# Mutations in an antibody Fv against a KaiB domain-containing protein

The binder, an antibody Fv, covers a largely hydrophobic surface of a KaiB domain-containing protein from Alphaproteobacteria. This surface combines loops, neighbouring helices and an exposed strand, with polar and charged residues around its rim. All structures and outcomes here are computed predictions, untested by experiment.

Target sequence: MSGTPRLRLFVTADSPGSLAARRNLETIMEAIGIGMGEVEIVDVLKNPAAALEADVIVTPALEIVRNDRRLLIAGRLDDMDAVRARLE

Starting design: VH: QVQLVQSGAEVKKPGSSVKVSCKASGGIFRRYIISWVRQAPGQGLEWMGGIIPIYNMANYAQKFQGRVTITADESTSTAYMELSSLRSEDTAVYYCARDEFDGNAFDFWGQGTLVTVSS VL: DIVMTQSPDSLAVSLGERATINCKSSQSLDELIIVQNFLAWYQQKPGQPPKLLIYWASIRASGVPDRFSGSGSGTDFTLTISSLQAEDVAVYYCQQLSYRPYTFGQGTKVEIK

Computed backbone of the complex, before any changes:
Amino acid sequence: MSGTPRLRLFVTADSPGSLAARRNLETIMEAIGIGMGEVEIVDVLKNPAAALEADVIVTPALEIVRNDRRLLIAGRLDDMDAVRARLE
Amino acid sequence: QVQLVQSGAEVKKPGSSVKVSCKASGGIFRRYIISWVRQAPGQGLEWMGGIIPIYNMANYAQKFQGRVTITADESTSTAYMELSSLRSEDTAVYYCARDEFDGNAFDFWGQGTLVTVSS
Amino acid sequence: DIVMTQSPDSLAVSLGERATINCKSSQSLDELIIVQNFLAWYQQKPGQPPKLLIYWASIRASGVPDRFSGSGSGTDFTLTISSLQAEDVAVYYCQQLSYRPYTFGQGTKVEIK
């Protein structure tokens, strides 16, 4: 569907920051009515090639691709309103 | 607990090279990002560059581009910094420091290695 | 390169009084990061390596006393020591980690008045 974002969450294993970002993203996705099944979780320790290709040098990071535009949001996603605005 | 142990002090002549080692213990080296920071006597801190071992990727401050080489050996959990074409203004304490992907700050530092460049 | 400018260069504060150190970046640190400022504060005593105090502008590192706090965003950041102790005499540095090279401020020397 045109305009639907492709979402990847880059994490480092079960680090506290990565777990926090996942929880916050779950809350955001629930609020906008989209399931977490639409989010690919990429562990940089298991797939360093994918993380390097995406230019990820800090985790957690949420990649949003929409209409051939790419945005990378680093951090725990604590400002949920700001993150939600980018997903809607 | 994480510890970074550096090689000992060195006295060098101008025009030569120095290679400082930084051996990590107490953690998972694959998670580390190792940076090198120097401090000339009585001066502030200067980031020289760093390496992300799982990417096999080093990055350098432009000031040092062409003179510094940073490497890592996962099998020994050791990072190295080599500075060539030494000048008297390269006299400094050289630190290695650790960051992690999920930290983005230098939370552990080596003890420092004094490199003295004199004729 | 992002220039980090600390003020003041030196600061004399009476025991138990508040010490405030400012750090200003030459460009915003949160343009890459919507919700995080990659700004750290370090304490360095003579003959020792730096010690991390604050990361992500405001998060206290493990083992750091709660009299140390960080605040700010964008270009303007502050380290506050709410009640200066004798052991807090040191040089303090800010560092940005948003854009390579990861530049430091020039340092602020804190002394007992």
């Amino acid at each position: 569907m045109s305009g639907t974002p492709r979402l990847r969450l880059f994490v480092t294993a079960d680090s506290p920051g990565s777990l926090a970002a996942r929880r916050n993203l779950e809350t955001i996705m629930e609020a906008i009515g989209i399931g977490m099944g639409e989010v690919e979780i990429v562990d940089v320790l298991k797939n360093p090639a994918a993380a390097l290709e995406a230019d990820v040098i800090v985790t957690p990071a949420l990649e949003i691709v929409r209409n051939d535009r790419r945005l990378l949001i680093a951090g725990r996603l604590d400002d949920m309103d700001a993150v939600r605005a980018r997903l809607e | 607990q994480v510890q970074l142990v550096q090689s000992g002090a060195e006295v060098k002549k101008p025009g030569s090279s120095v290679k400082v080692s930084c051996k990590a213990s107490g953690g998972i080296f694959r998670r580390y990002i190792i940076s090198w920071v120097r401090q000339a006597p009585g001066q502030g801190l200067e980031w020289m560059g760093g390496i992300i071992p799982i990417y096999n990727m080093a990055n350098y401050a432009q000031k040092f581009q062409g003179r510094v080489t940073i490497t890592a050996d996962e099998s020994t959990s050791t990072a190295y910094m080599e500075l060539s074409s030494l000048r008297s203004e390269d006299t400094a304490v050289y630190y290695c420091a650790r960051d992690e992907f999920d930290g983005n700050a230098f939370d552990f530092w080596g003890q420092g290695t004094l490199v003295t460049v004199s004729s | 390169d992002i220039v980090m400018t600390q003020s003041p260069d030196s600061l004399a504060v009476s025991l138990g009084e508040r010490a405030t150190i400012n750090c200003k970046s030459s460009q915003s640190l949160d343009e890459l990061i919507i919700v995080q400022n990659f700004l750290a504060w370090y304490q360095q005593k003579p003959g020792q390596p730096p010690k991390l105090l604050i990361y992500w502008a405001s998060i206290r590192a493990s083992g750091v006393p709660d009299r140390f706090s960080g605040s700010g965003s964008g270009t303007d950041f502050t380290l506050t020591i709410s009640s200066l102790q004798a052991e807090d005499v040191a040089v303090y540095y800010c560092q940005q980690l948003s854009y390579r090279p990861y530049t430091f401020g020039q340092g602020t020397k804190v002394e007992i008045k």

Binder residues are marked HC (heavy chain) or LC (light chain), and unmarked residues belong to the target. Numbering is sequential along each chain and follows no antibody scheme. Each round mutates the best design so far and is compared with it.

## Round 1: HC I33T + HC D102K + LC I34P

According to the structural model, HC I33T + HC D102K + LC I34P greatly decreases binding. The variant cannot be placed reliably, so its contacts are unknown. Originally, HC D102 hydrogen-bonds to S15 and the backbone of G17 and S18, a helix start that suits a carboxylate better than lysine. LC I34 rests against I73 and R86, and HC I33 grazes I57. Any of these mutations could be responsible.

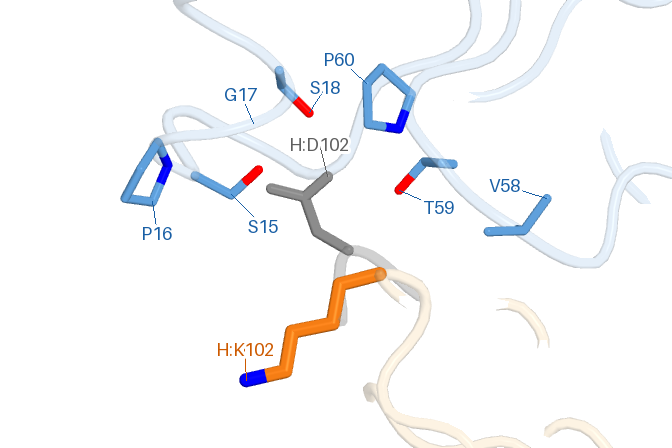
HC D102K near target S15, G17, S18 and T59, with the old side chain gray, the new one orange and target residues blue. Here and below, any dashes link polar atoms that lie close in one sampled model; the discussion ignores those that don't recur across predictions.

## Round 2: HC I54L + HC G103K + LC L32E

The computed result for HC I54L + HC G103K + LC L32E is tighter binding, and all three are carried forward. In CDR-H2, HC L54 keeps the contacts with L45 and P48 and also reaches V44, perhaps fitting this hydrophobic patch better. LC E32 brushes L71 and R86 where leucine brushed L72. HC position 103 has no persistent contact before or after. The individual contributions are unresolved.

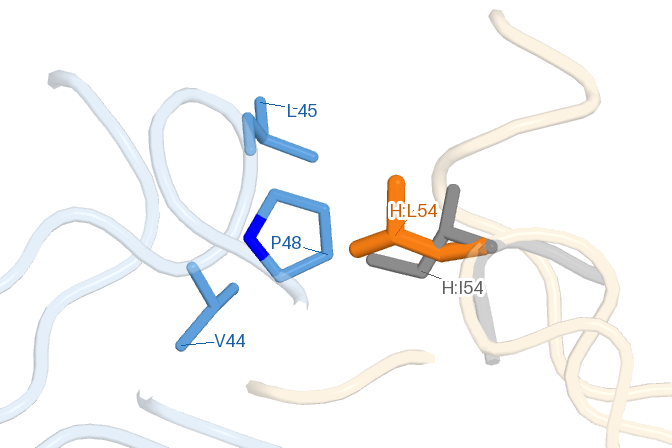
HC I54L beside target V44, L45 and P48.

## Round 3: HC I52F + HC Y55N + LC I33M

The binder is changed by HC I52F + HC Y55N + LC I33M, and severe impairment of binding is predicted. No dependable pose emerges. HC Y55 normally lies against P48, A51, L52 and V56 and hydrogen-bonds to the V56 backbone; asparagine is probably too small and polar to cover this patch. The light touch of HC I52 on I57 and the backbone bond from LC I33 to L72 may also be disturbed.

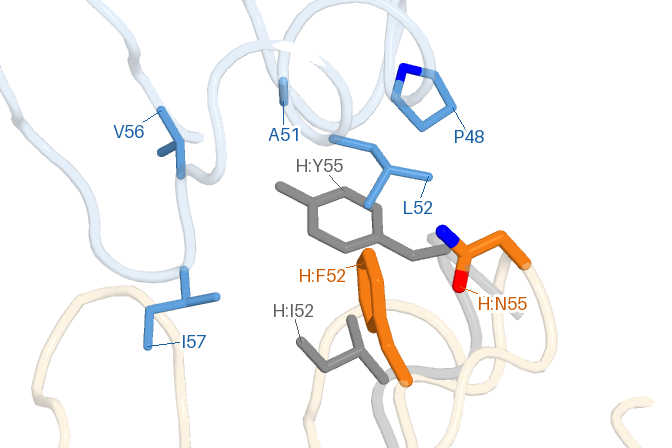
HC Y55N and HC I52F, laid onto the earlier design's pose, near target P48, A51, L52, V56 and I57.

## Round 4: HC F101L + LC L97R

Relative to the best design so far, HC F101L + LC L97R is predicted to bind far worse. The model settles on no trustworthy arrangement. Before mutation, HC F101 in CDR-H3 contacts V44 and I57 and pairs its backbone with T59, while LC L97 has no stable contact. Leucine offers less surface than the ring, but the two mutations cannot be separated here.

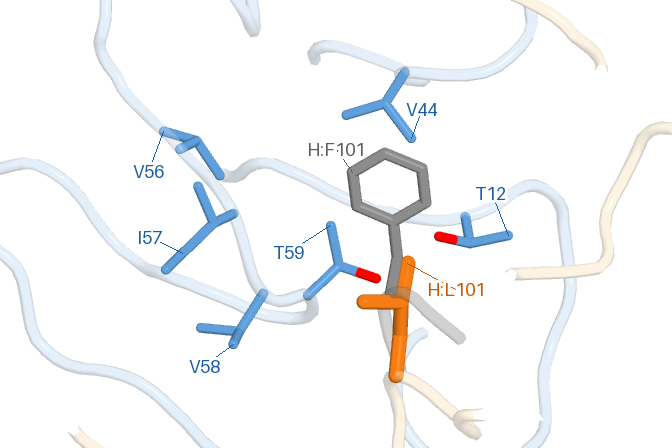
HC F101L among target V44, I57, V58 and T59.

## Round 5: HC L54W + LC V35W + LC Q36M

For binding, HC L54W + LC V35W + LC Q36M is predicted to be very harmful. The original residues all touch the target: HC L54 at V44, L45 and P48, LC V35 at I73, and LC Q36 at A74. The bulky tryptophans may crowd these sites, although the variant's pose is too uncertain to show this.

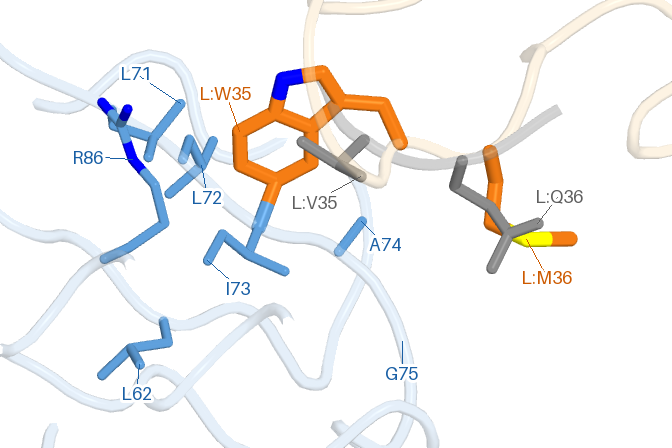
LC V35W and LC Q36M along target L71 to G75, with R86.

## Round 6: HC M57K + HC F101L + LC F38M

Under HC M57K + HC F101L + LC F38M, interaction is expected to be disfavoured. HC L101 retains backbone bonding to T59 but loses V44 and I57. Contact with L52 fades at HC K57, as does contact with V58 and A74 at LC M38. Thinner hydrophobic packing is a plausible cause.

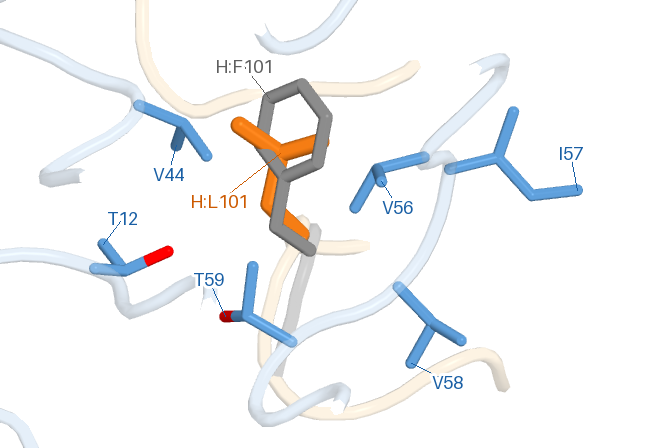
HC F101L near target V44, I57 and T59.

## Round 7: HC F101L + LC F38M

According to the model, HC F101L + LC F38M decreases binding. HC L101 again gives up V44 and I57, and LC M38 leaves V58 and only grazes A74. The predicted loss in round 6 therefore does not require HC M57K.

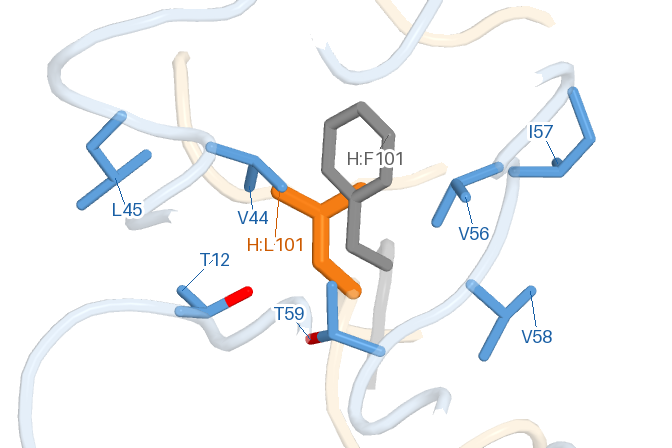
HC F101L with target V44, L45, I57 and T59.

## Round 8: HC I52L + LC F38M + LC Y102F

Computation gives HC I52L + LC F38M + LC Y102F much weaker binding, without a credible pose. LC F38 originally covers V58 and A74, whereas HC I52 and LC Y102 only skim I57. These contacts do not explain so large an effect from conservative mutations.

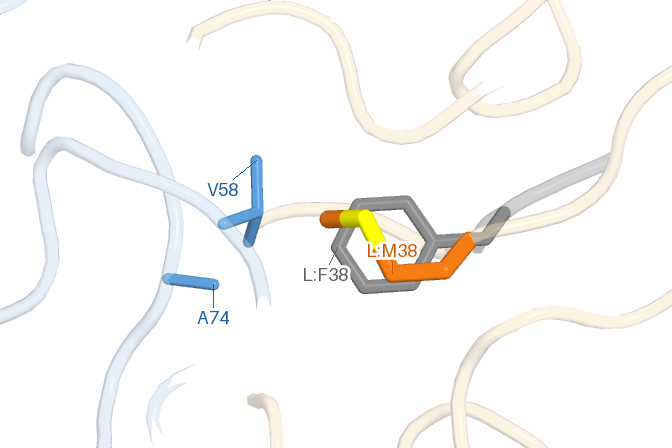
LC F38M beside target V58 and A74.

## Round 9: HC M57K + LC L97R + LC P101L

With HC M57K + LC L97R + LC P101L, the predicted consequence is enhanced binding, and all three are kept. The pose shifts. In CDR-L3, LC R97 now hydrogen-bonds to the I57 backbone and lies along V58, which the shorter, nonpolar leucine did not engage. HC position 57 moves from L52 to I57, and LC position 101 still has no steady contact.

Elsewhere, HC Y55 gains I57 and HC D102 gains G17, while HC L54 loses V44 and HC N104 loses V58. HC M57K and LC L97R both appeared in poorer variants, so their effects may depend on the accompanying mutations.

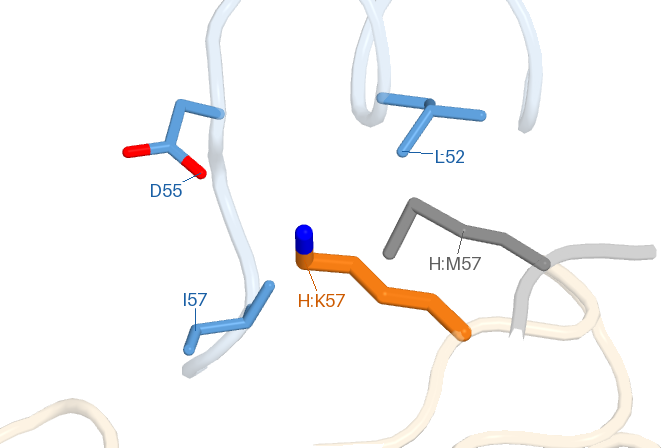
HC M57K near target L52, D55 and I57.

## Round 10: HC R30Y + HC K57M

HC R30Y + HC K57M probably binds about as well as the best design so far and is not adopted. HC Y30 trades a hydrogen bond to the L45 backbone for nonpolar contact with that residue. Methionine meets I57 just as lysine does, suggesting that the charge at HC position 57 is dispensable here.

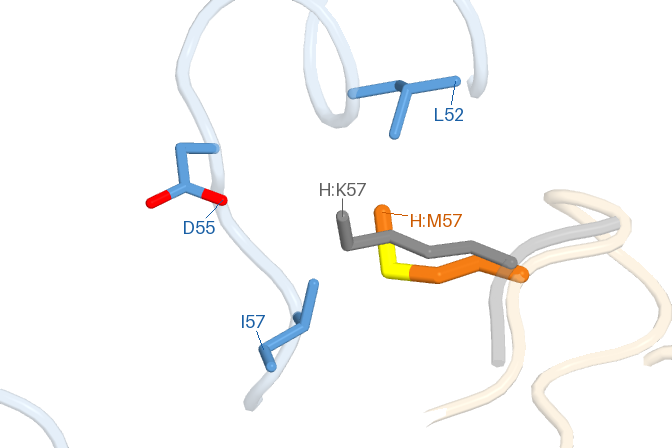
HC K57M near target L52, D55 and I57.

## Round 11: HC F101L + LC E32G

HC F101L + LC E32G is predicted to be inconsequential for binding and is set aside. LC G32 preserves the backbone bond to L72, which needs no side chain. HC L101 keeps backbone bonding to T59 but sheds the ring's packing against V44, I57, V58 and T59, and HC D102 loses a hydrogen bond to T59. The contacts do not explain this tolerance, though the interface gained in round 9 may compensate.

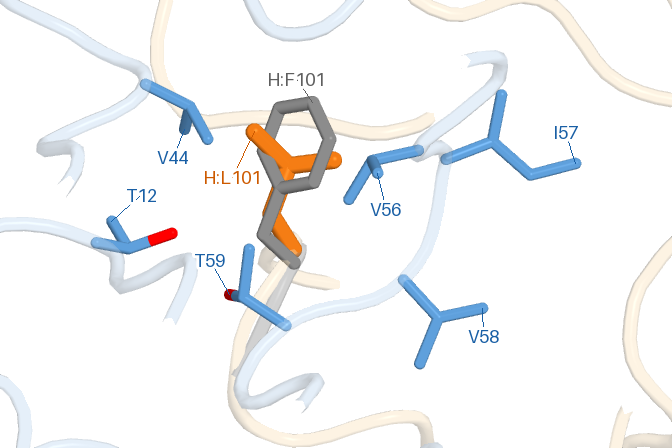
HC F101L beside target V44, I57, V58 and T59.

## Round 12: HC D102Y + LC F38H + LC I59L

Under HC D102Y + LC F38H + LC I59L, interaction is predicted to be strongly disfavoured. HC Y102 rests against T12 and S15 but forfeits the aspartate's hydrogen bonds to G17, S18 and T59, the likeliest cause. LC H38 loses G75 but bonds to the A74 backbone, and LC L59 meets R76 more fully. CDR-H2 also loses some hydrophobic contacts, although HC K57 gains a salt bridge with D55.

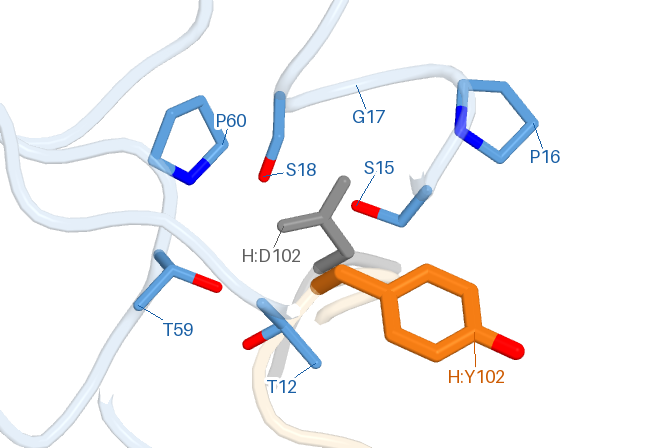
HC D102Y near target T12, S15, G17, S18 and T59.

## Round 13: HC P53L + LC F38M

According to the model, HC P53L + LC F38M increases binding, and both are carried forward. HC position 53 has no lasting contact in either form, and LC M38 holds V58 and A74 but loses G75.

The gain may be indirect, perhaps because removing proline lets CDR-H2 resettle. HC L54 exchanges L45 for V44, HC K57 exchanges I57 for a salt bridge with D55, and HC D102 reaches T12, while HC R30 loses its bond to L45. Neither mutation is tested alone.

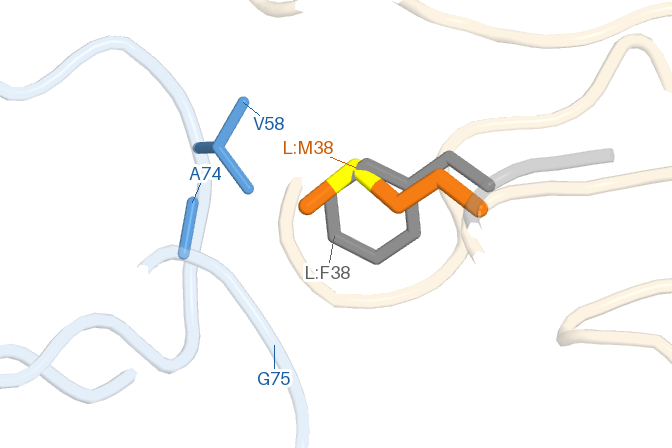
LC F38M beside target V58, A74 and G75.

## Round 14: HC Y55T + LC R97P

Much weaker binding is computed for HC Y55T + LC R97P. HC T55 retains only L52 from the tyrosine's broad patch and loses the V56 hydrogen bond. LC P97 loses the bond to I57 and merely skims V58, while LC Q36 and LC W56 also shed contacts. As in round 3, a small polar residue seems a poor substitute for the ring, though proline may share the blame.

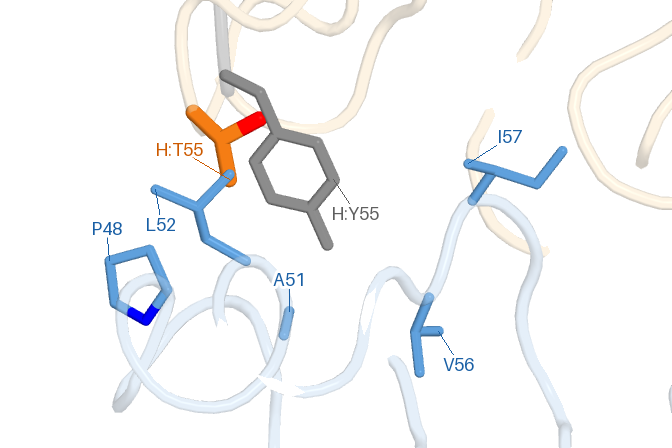
HC Y55T facing target P48, A51, L52, V56 and I57.

## Round 15: LC Y99K + LC R100L

The binder is changed by LC Y99K + LC R100L, and impaired binding is expected. LC Y99 bonds to the backbone of D55 and I57 and contacts I57, V58, L72 and A74; lysine makes only glancing contacts. LC L100 stays against I57 but cannot form arginine's salt bridge with D55. Either loss could matter.

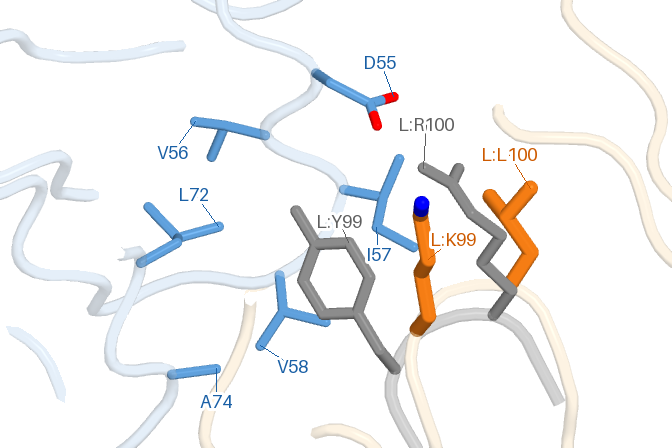
LC Y99K and LC R100L near target D55, I57, V58, L72 and A74.

## Round 16: HC Y55F + HC N104D + LC N37D

HC Y55F + HC N104D + LC N37D probably binds about the same as the best design so far, which is retained. HC F55 loses V56 and its hydrogen bond but still covers P48, A51, L52 and I57, suggesting that the ring matters more than the hydroxyl. HC D104 loses the bond to the T59 backbone, and neighbouring CDR-H3 contacts thin. LC position 37 remains unengaged.

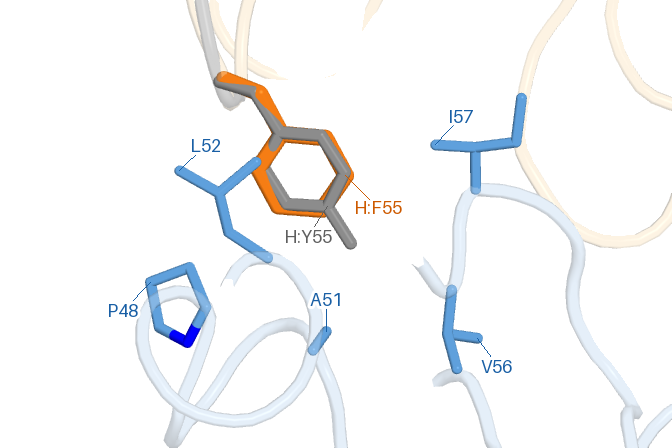
HC Y55F facing target P48, A51, L52, V56 and I57.

## Round 17: LC I34Y + LC Q36H + LC Y99K

For binding, LC I34Y + LC Q36H + LC Y99K is predicted to be harmful. LC Y34 preserves contact with L71 and I73 and backbone pairing with L72 and A74. LC H36 loses I73 and the hydrogen bonds to A74 and L77, and LC K99 only brushes I57. CDR-H2 also loses contacts with I57 and D55. LC Y99K is shared with round 15, which implicates it without isolating it.

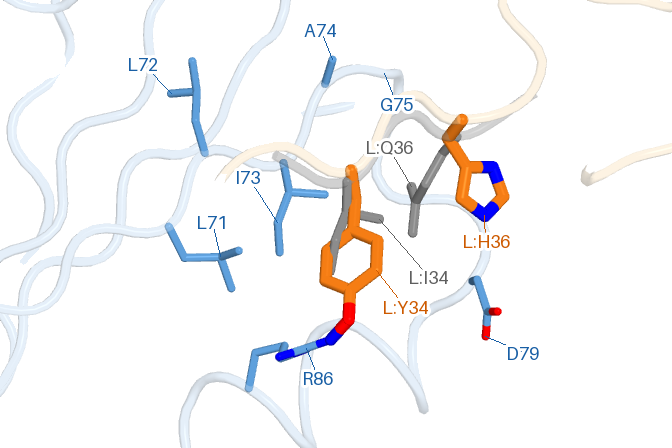
LC I34Y and LC Q36H along target L71 to G75, with D79 and R86.

## Round 18: HC R31T + HC L54M + HC Y55F

Under HC R31T + HC L54M + HC Y55F, interaction is expected to be essentially unaffected, and the mutations are not kept. HC T31 loosens contact with L45, and HC M54 keeps P48 but loses V44. HC F55 again covers the hydrophobic patch without bonding to V56.

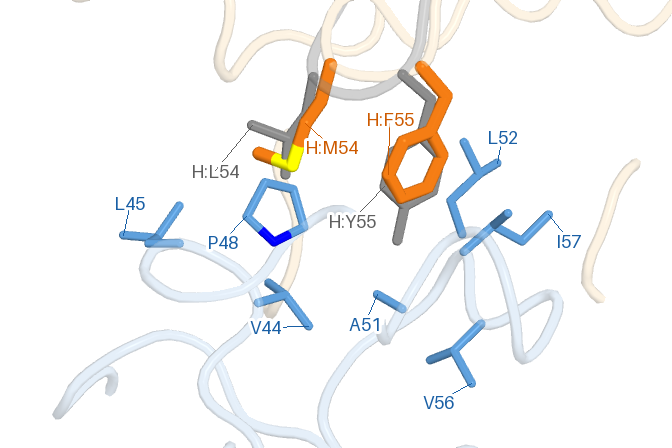
HC Y55F and HC L54M near target V44, P48, A51, L52 and I57.

## Final design

The overall best comes from round 13 and is predicted to bind far better than the start, with a confidently modelled interface. It carries HC P53L + HC I54L + HC M57K + HC G103K + LC L32E + LC F38M + LC L97R + LC P101L.

Final sequence: VH: QVQLVQSGAEVKKPGSSVKVSCKASGGIFRRYIISWVRQAPGQGLEWMGGIILLYNKANYAQKFQGRVTITADESTSTAYMELSSLRSEDTAVYYCARDEFDKNAFDFWGQGTLVTVSS VL: DIVMTQSPDSLAVSLGERATINCKSSQSLDEEIIVQNMLAWYQQKPGQPPKLLIYWASIRASGVPDRFSGSGSGTDFTLTISSLQAEDVAVYYCQQRSYRLYTFGQGTKVEIK

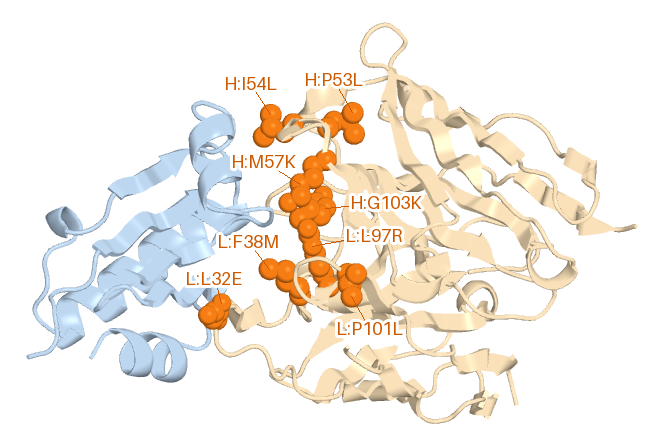
The final complex, with the target pale blue, the binder pale orange and side chains that differ from the start as orange spheres.

## What this target wants from a binder

The predictions favor aromatic cover of the hydrophobic surface around I57 and V58. HC position 55 suits tyrosine or phenylalanine against P48, A51, L52 and I57. LC Y99 spans I57, V58, L72 and A74 while bonding to the target backbone. Phenylalanine is the safer choice at HC position 101, although leucine is tolerated in one combination. Medium-sized hydrophobic side chains fit HC position 54 and LC position 38.

The favored polar contacts are aspartate at HC position 102 for G17, S18 and T59, arginine at LC position 97 for the I57 backbone, and a positive charge near D55, as at LC R100. CDR-L1 pairs with the L72 to A74 strand through its backbone, with glutamine at LC position 36 also reaching L77.

The predictions argue against small polar residues at HC position 55, lysine or tyrosine at HC position 102, and lysine at LC position 99. Proline at LC position 34 or 97 and tryptophan at HC position 54 or LC position 35 also warrant caution. Every mutation was tested in combination, so these preferences remain inferences.